The target was the flagellar biosynthesis repressor FlbT from Rhodospirillales.

Target sequence: MPLRLKLKPQEKIVIGNTVIENGSKSATFLIHSKSIILREKDIMQEEQANSPAKRIYYVSLLMYLSGSPEESKVHHPAFRELTRQFQEACPTPRAIELISIIGTRIFNEDFYGALKSARSLIEYEEKVLSEATKG

Starting nanobody, numbered sequentially along the chain: EVQLAESGGGLVEPGGSLRLSCAASGRNISLHTTGWGRQAPGKQRELVATIFSFGVTSYVDSVKGRFTISRDNAKNTVYLQMNSLKPEDTAVYYCNANRIRLDHVRLSSWGQGTQVTVSS

The predicted pose of the binder on its target:
Amino acid sequence: MPLRLKLKPQEKIVIGNTVIENGSKSATFLIHSKSIILREKDIMQEEQANSPAKRIYYVSLLMYLSGSPEESKVHHPAFRELTRQFQEACPTPRAIELISIIGTRIFNEDFYGALKSARSLIEYEEKVLSEATKG
Amino acid sequence: EVQLAESGGGLVEPGGSLRLSCAASGRNISLHTTGWGRQAPGKQRELVATIFSFGVTSYVDSVKGRFTISRDNAKNTVYLQMNSLKPEDTAVYYCNANRIRLDHVRLSSWGQGTQVTVSS
């Protein structure tokens, strides 16, 4: 099935190894082949990865943007270390579940799905920290 | 664009130590994920150590406890301290830097490499 991609006016998007910028009007495309597709808002720079969950997101993003399974595998040790650190700090059943989903998706080369799951981990982390300050 | 220049390789006896340096130029590497890879004859390049700006390091099992990666952002330099060297560590060692940029999908740079040979 092709992916339907709608771009807002002047929206930037990553497709493959290229960044495109839409013109002055909304546009819709059908993407018929698998490709890296990532909205500008999903890009995280290293300095923005200022929490354990954001660091897991960042390493997953590096894997997605690597362009080959062989290149993405070089980041597996960092992913394992970061998830180990998170689980030590937050050994809840929900955290274990989310990390397992991220890891399974990375193993299956579903890197965009892994990013979505890593965003859920960021949201969970924010909830846990908010609850820890109620006191 | 980042240019990477490795140094510090050489011939060493088993059990010895070497310190590799990687001088970066062209760009400040403080926002890069940096690391060291190696390629032995007839094998694919493998990343053996990684360091992030947020202080996380990781190592492949074969070097864990023997190798230490570090970074000096003021000198724009990455180091690899290699202790208890084994013949199996013989390889060309490459410095690596990666960055994600909003106007480019990713930048990944490797240096030219420095030879490390461990033999008696």

Nothing was measured in a lab: all structures were predicted, and each effect was judged from the modelled interface.

## Trial 1: F52K and V56T

In the binder's CDR2 loop, Phe52 sat against target Glu46, Tyr58, Val59, Leu62 and Ala78, while Val56 touched target Leu82. With F52K and V56T, predicted affinity fell sharply. No reliable pose emerged, plausibly because a charged lysine suits that largely hydrophobic patch poorly, though the two mutations were not separated.

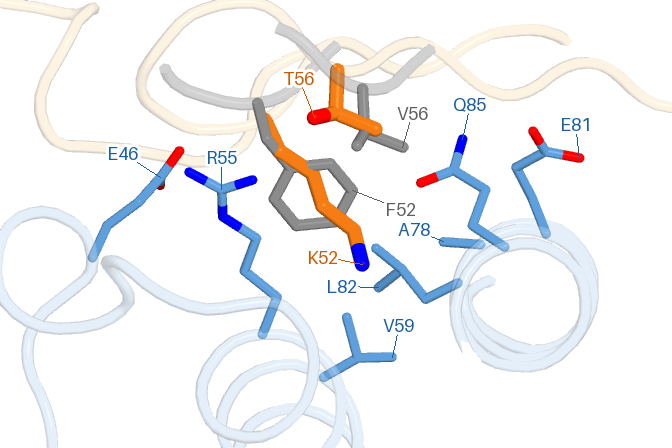
F52K and V56T overlaid on the parent's pose, with old side chains gray, new ones orange and target residues, including Val59, Ala78 and Leu82, blue. Each close-up shows one of several predicted models, with close polar atoms joined by dashes; the text counts only contacts that most of the models share.

## Trial 2: F54W

F54W enlarged a CDR2 ring that rested on target Glu46, Ala49 and Arg55. The calculation was essentially indifferent, and the parent stayed. Tryptophan kept those contacts and added target Tyr58, suggesting room for a bigger aromatic but little reward for it.

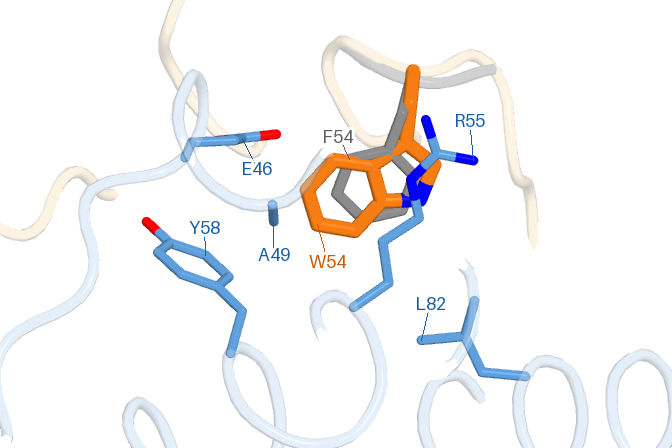
F54W beside target Glu46, Ala49, Arg55 and Tyr58.

## Trial 3: L31T, H32I, F52S and R106K

In CDR1, Leu31 contacted target Glu47 and His32 grazed target Glu46. They changed along with Phe52 and CDR3's Arg106, which brushed target Asn17 and Leu65. The set was strongly disfavored by the calculation, and the binder could not be placed with confidence. Losing the Phe52 ring, as in trial 1, is a likely but unisolated cause.

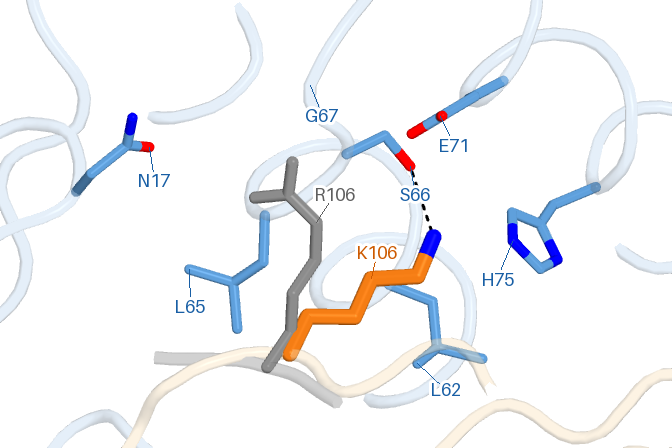
R106K near target Asn17, Leu65 and Glu71.

## Trial 4: S53R and S58W

Two CDR2 serines changed: Ser53, which hydrogen-bonded to target Glu46 through both backbone and side chain, and Ser58, which lay against target Pro77 and Ala78. The pair was computed to be highly unfavorable. There was no dependable pose to inspect, but either bulky replacement may have crowded a close-fitting site.

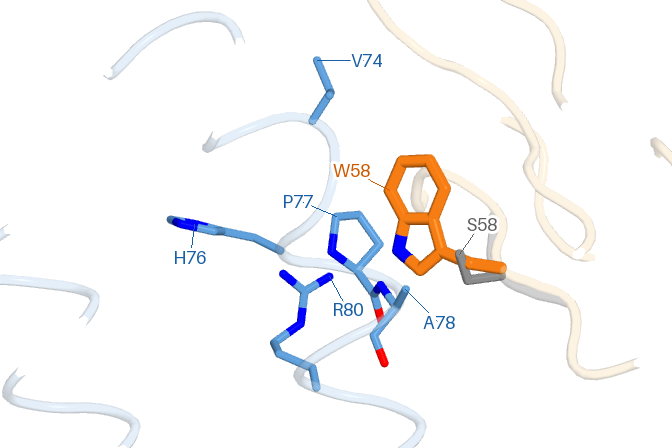
S58W overlaid on the parent's pose near target Val74, Pro77 and Ala78.

## Trial 5: F52W

F52W alone enlarged the binder's ring on the patch around target Val59 and Leu62. The modelled interface deteriorated badly. Tryptophan retained the hydrophobic partners but lost target Glu46, so this site appears to need phenylalanine's particular size and shape.

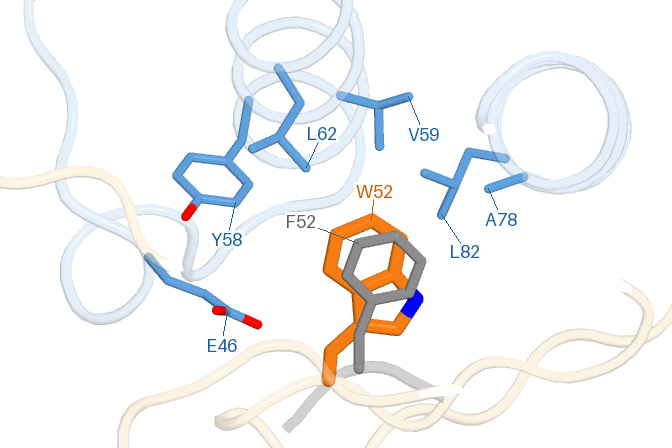
F52W among target Glu46, Tyr58, Val59, Leu62 and Ala78.

## Trial 6: L31I

L31I moved the branch point of the CDR1 side chain touching target Glu47. Predicted affinity rose, and this variant became the parent. Isoleucine kept the same partner, while binder Phe54 gained contact with target Leu82, perhaps through a small adjustment in how the loops sat.

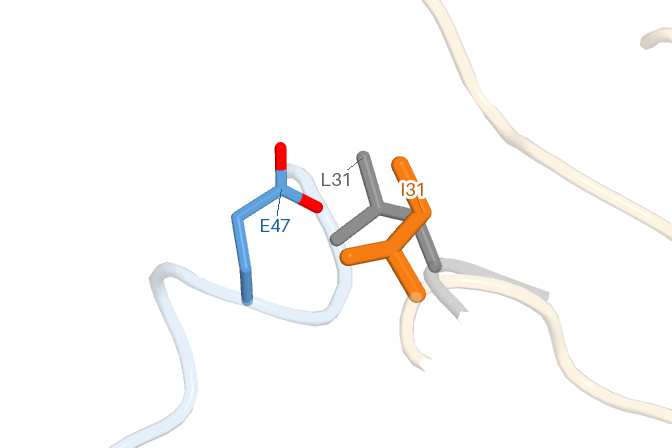
L31I next to target Glu47.

## Trial 7: H32Y and N98I

Binder His32 only skimmed target Glu46, and Asn98 in CDR3 had no consistent partner. Together, H32Y and N98I were favored by the calculation and carried forward. Tyr32 remained peripheral, Ile98 just reached target Leu62, and binder Thr33 lost its backbone hydrogen bond to target Glu46. These contacts do not readily explain the gain.

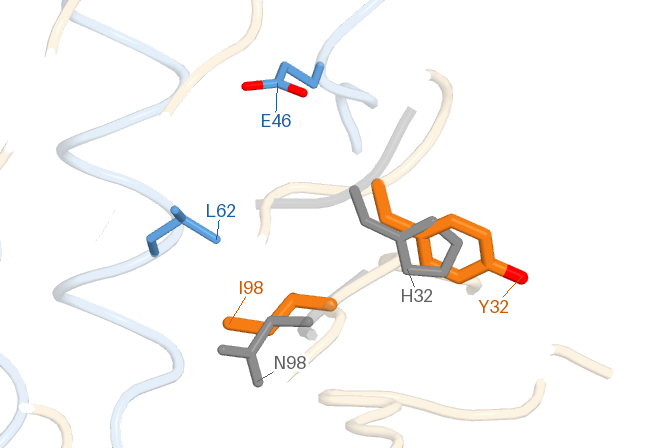
H32Y and N98I with target Glu46 and Leu62.

## Trial 8: I31L, Y32H, V56G and D103E

Two CDR1 reversions accompanied mutations at Val56, which leaned on target Ala78 and Leu82, and at CDR3's Asp103, which grazed target Val19. Predicted affinity fell. Gly56 made no stable contact, and binder Phe52 and Phe54 both lost target Tyr58. Removing the valine side chain may have loosened CDR2, although undoing earlier mutations could also have mattered.

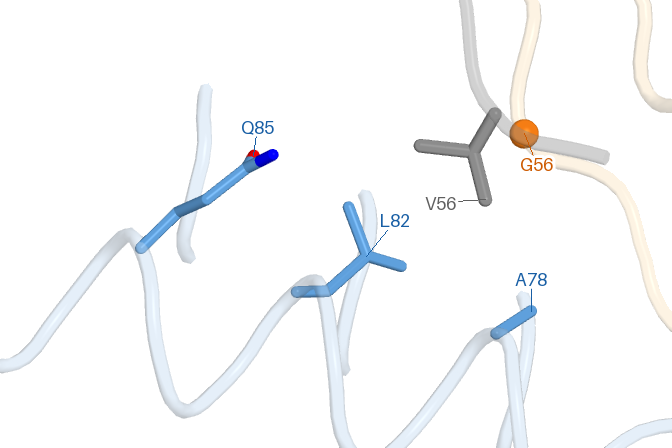
V56G near target Ala78, Leu82 and Gln85.

## Trial 9: S58W

In this parent, binder Ser58 hydrogen-bonded to the target backbone at Val74 and Ala78. On its own, S58W was computed to be very unfavorable. Tryptophan lay against target Val74 and Pro77 and kept the bond to Val74, but lost the one to Ala78. A small hydroxyl probably fits this helix better than a large ring.

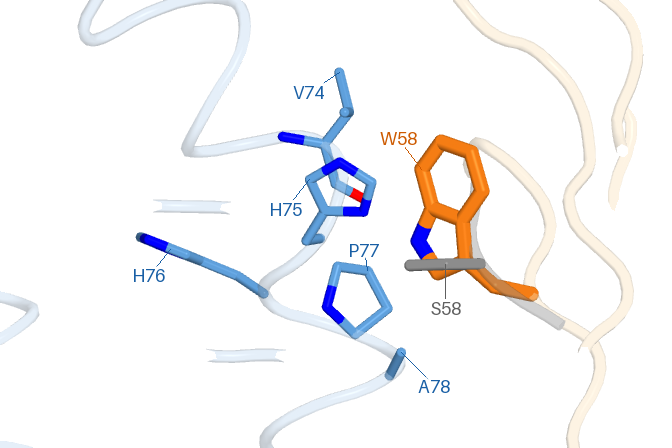
S58W alongside target Val74, Pro77 and Ala78.

## Trial 10: F54S, S58P, Y59I and D103I

Binder Phe54 now touched target Glu46, Arg55, Tyr58 and Leu82. It changed together with the hydrogen-bonding Ser58 and two lightly engaged binder residues, Tyr59 and Asp103. A steep drop in predicted affinity followed. Ser54 hydrogen-bonded to target Arg55, and Pro58 met target Ala78, Glu81 and Leu82, apparently a poor exchange for the ring's packing and the original serine's bonds.

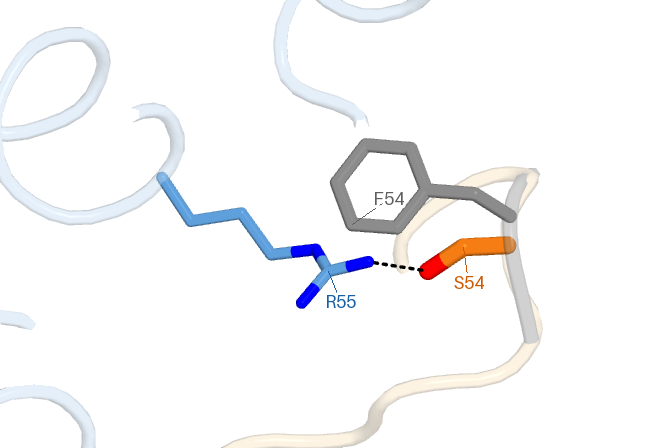
F54S by target Arg55, with the parent overlaid on the new pose.

## Trial 11: V56E, R101S, D103E and S108D

Binder Val56 contacted target Ala78 and Leu82. In CDR3, Arg101 and Asp103 brushed target Ile43 and Val19 respectively, and Ser108 had no regular partner. The modelled interface improved, and all four mutations entered the parent.

Glu56 kept valine's contacts and added target Glu81 despite their like charges, while the new CDR3 residues made little or no contact. Elsewhere, binder Thr33 regained its backbone bond to target Glu46, and binder Ile31 and Ile98 settled against target Glu47 and Leu62. The benefit may have been indirect, and no single mutation can claim it.

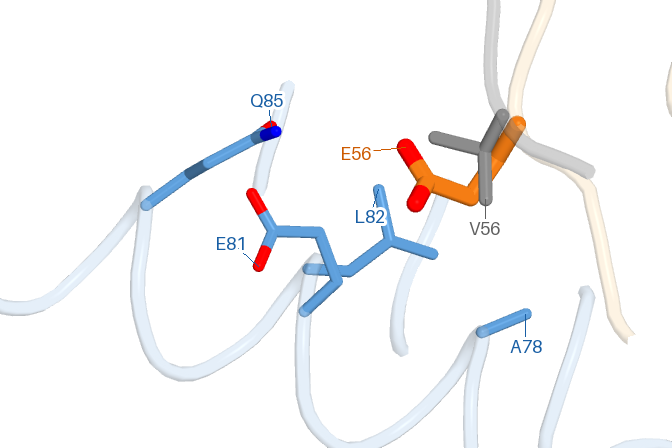
V56E facing target Ala78, Glu81 and Leu82.

## Trial 12: F52L, E56V, I100V and S101R

Reversions at binder positions 56 and 101 came with smaller replacements for Phe52 and for Ile100, a CDR3 residue nestled against target Tyr58, Leu61, Leu62 and Leu65. The calculation disfavored the combination. Leu52 made only glancing contacts, and Val100 lost target Leu61 and Leu62. Arg101 formed salt bridges with target Glu46 and Glu47, which seemingly could not offset the thinner hydrophobic packing.

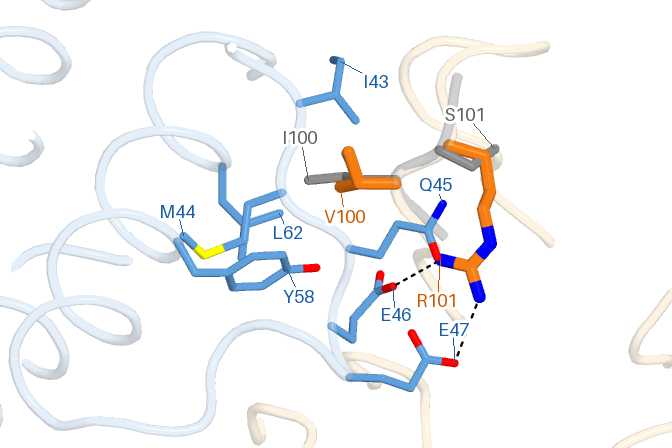
I100V and S101R near target Gln45, Glu46, Glu47 and Tyr58.

## Trial 13: S58W in the current parent

Binder Ser58 still bonded to the backbone of target Val74 and Ala78, and now also touched target Pro77. With S58W, predicted affinity fell. The Ala78 bond disappeared again, and binder Thr50, Val60 and Ile98 lost contacts, consistent with the large ring disturbing the surrounding fit.

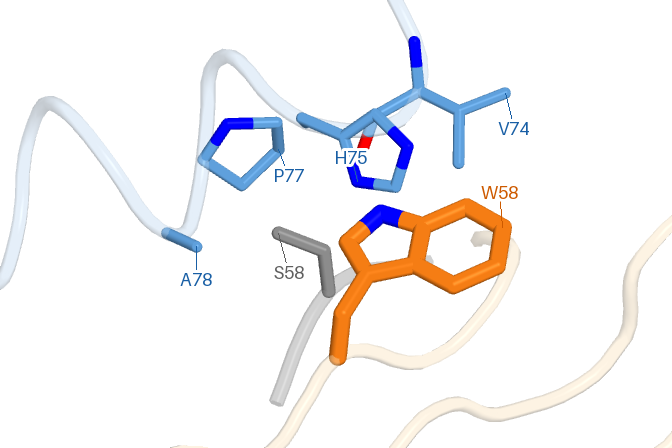
S58W against target Val74, His75, Pro77 and Ala78.

## Trial 14: Y32N, T33R, L102W and V105W

In CDR1, Tyr32 skimmed target Glu46, and Thr33 hydrogen-bonded to target Glu46 and Tyr58. In CDR3, Leu102 touched target Glu40 and Ile43, and Val105 touched target Val14 and Leu65. Replacing all four made the modelled interface deteriorate severely.

Arg33 traded threonine's side-chain bonds for one to target His75. The tryptophans reached new target residues, Lys12, Ile36 and Leu38, while binder Arg99 lost its bond to target Gln45. The added bulk may have disrupted the polar network.

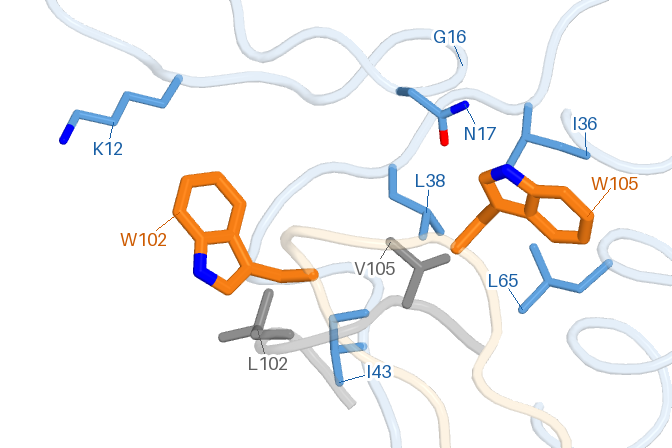
V105W and L102W among target Lys12, Ile36, Leu38, Ile43 and Leu65.

## Trial 15: E56K

E56K reversed the charge of the binder residue lying against target Ala78, Glu81 and Leu82. Predicted affinity hardly moved, so the parent kept glutamate. Lysine contacted target Glu81 and Leu82 and hydrogen-bonded to target Gln85. Charge seems to matter little here, perhaps because both side chains can lay their carbon stems against the helix.

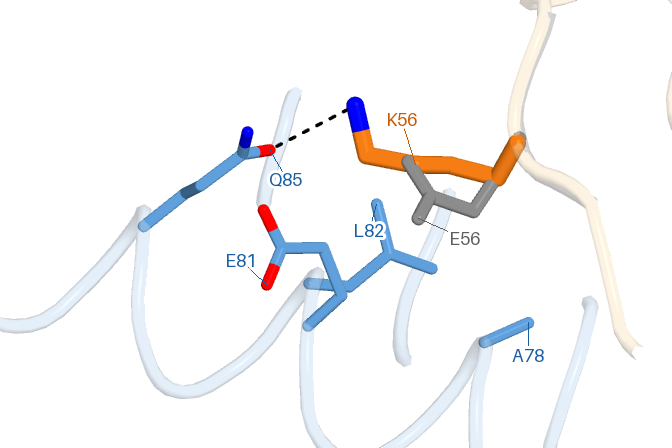
E56K beside target Glu81, Leu82 and Gln85.

## Trial 16: Y32V, T50L, L102H and R106K

Besides the peripheral Tyr32, this trial changed binder Thr50, which touched target His75, and Leu102, on target Glu40 and Ile43. It also replaced binder Arg106, which now bonded to the backbone of target Leu65 and formed a salt bridge with target Glu71. The set was computed to be unfavorable.

Leu50 and His102 kept the old partners, but Lys106 lost both polar interactions. Lysine may lack the reach and bonding geometry of arginine here, although its effect was not isolated.

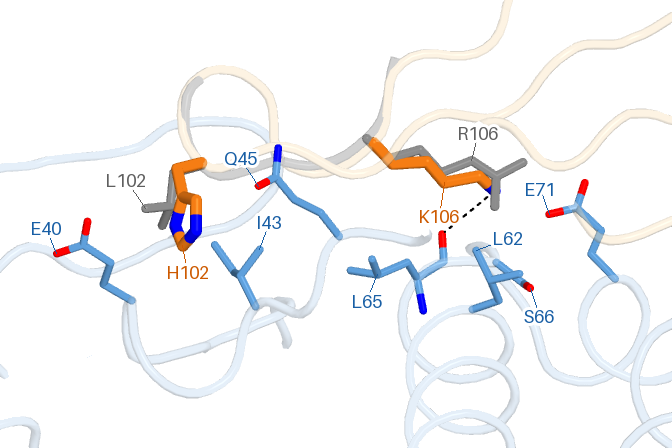
R106K and L102H with target Glu40, Ile43, Leu65 and Glu71.

## Trial 17: S53N and F54Q

Binder Ser53 gripped target Glu46, while its neighbor Phe54 spanned target Ala49, Arg55, Tyr58 and Leu82. The calculation strongly disfavored swapping them for amides. Asn53 kept the backbone bond but not the side-chain one, and Gln54 retained only target Arg55. Either loss could have contributed.

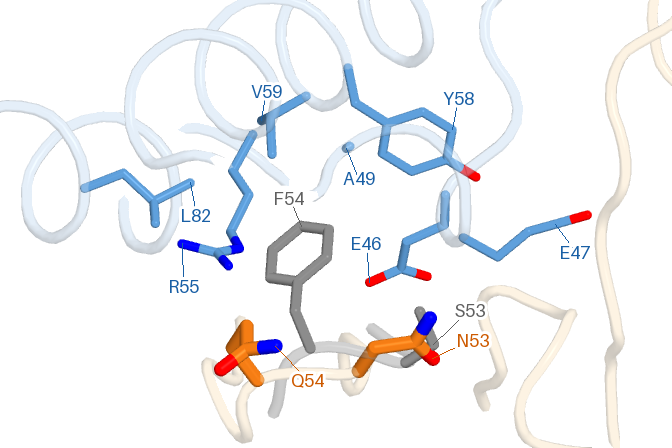
F54Q and S53N near target Glu46, Arg55, Tyr58 and Leu82.

## Trial 18: F54V and R106V

Valines replaced binder Phe54, with its broad contacts around target Arg55, and binder Arg106, the partner of target Leu65 and Glu71. Predicted affinity fell steeply. The pose shifted, Val54 made only faint contacts, and Val106 touched target Leu65 without the hydrogen bond or salt bridge. Valine is probably too short for the first role, and it lacks the polar group for the second.

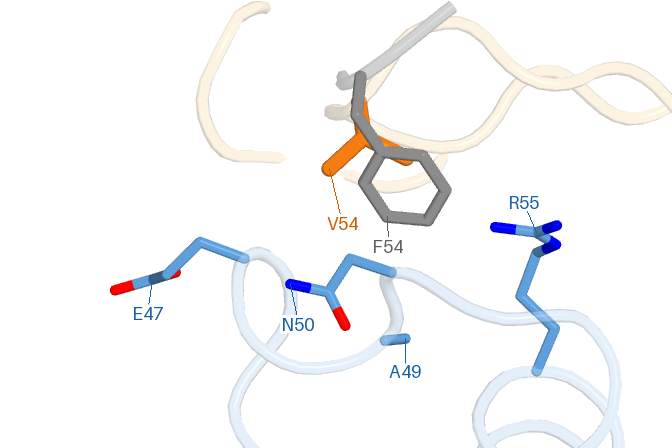
F54V near target Glu47, Ala49, Asn50 and Arg55, with the parent overlaid on the new pose.

## The final design

The best design came from trial 11 and carried L31I, H32Y, V56E, N98I, R101S, D103E and S108D. Its interface was confidently predicted and computed to be far more favorable than the starting one.

Final sequence: EVQLAESGGGLVEPGGSLRLSCAASGRNISIYTTGWGRQAPGKQRELVATIFSFGETSYVDSVKGRFTISRDNAKNTVYLQMNSLKPEDTAVYYCNAIRISLEHVRLDSWGQGTQVTVSS

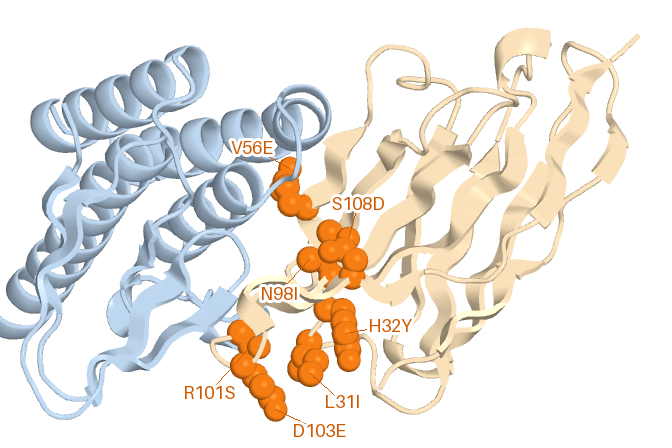
The final complex, with the target pale blue, the binder pale orange and side chains that differ from the start as orange spheres.

## What FlbT wants from a binder

The predictions favor a closely fitted hydrophobic center, with binder Phe52 and Ile100 covering the target helix around Tyr58 and Leu62. Position 52 did best as phenylalanine, whereas position 54 accepted either phenylalanine or tryptophan. Binder position 56 tolerated either charge while keeping contact with target Leu82.

Around that center, the favored designs kept small hydrogen-bonding residues: Thr33 and Ser53 for target Glu46, and Ser58 for the target backbone at Val74 and Ala78. In the best model, binder Arg99 and Arg106 also paired with target Glu47 and Glu71, while binder Leu102 and Val105 added packing on target Ile43 and Leu65.

The calculations argue against tryptophan at binder positions 52 and 58. Less directly, because those mutations came in groups, they also discourage removing either CDR2 phenylalanine ring, enlarging Thr33 or Ser53, or replacing Arg106. The predicted gains came from changing the edges of the interface while leaving these anchors in place.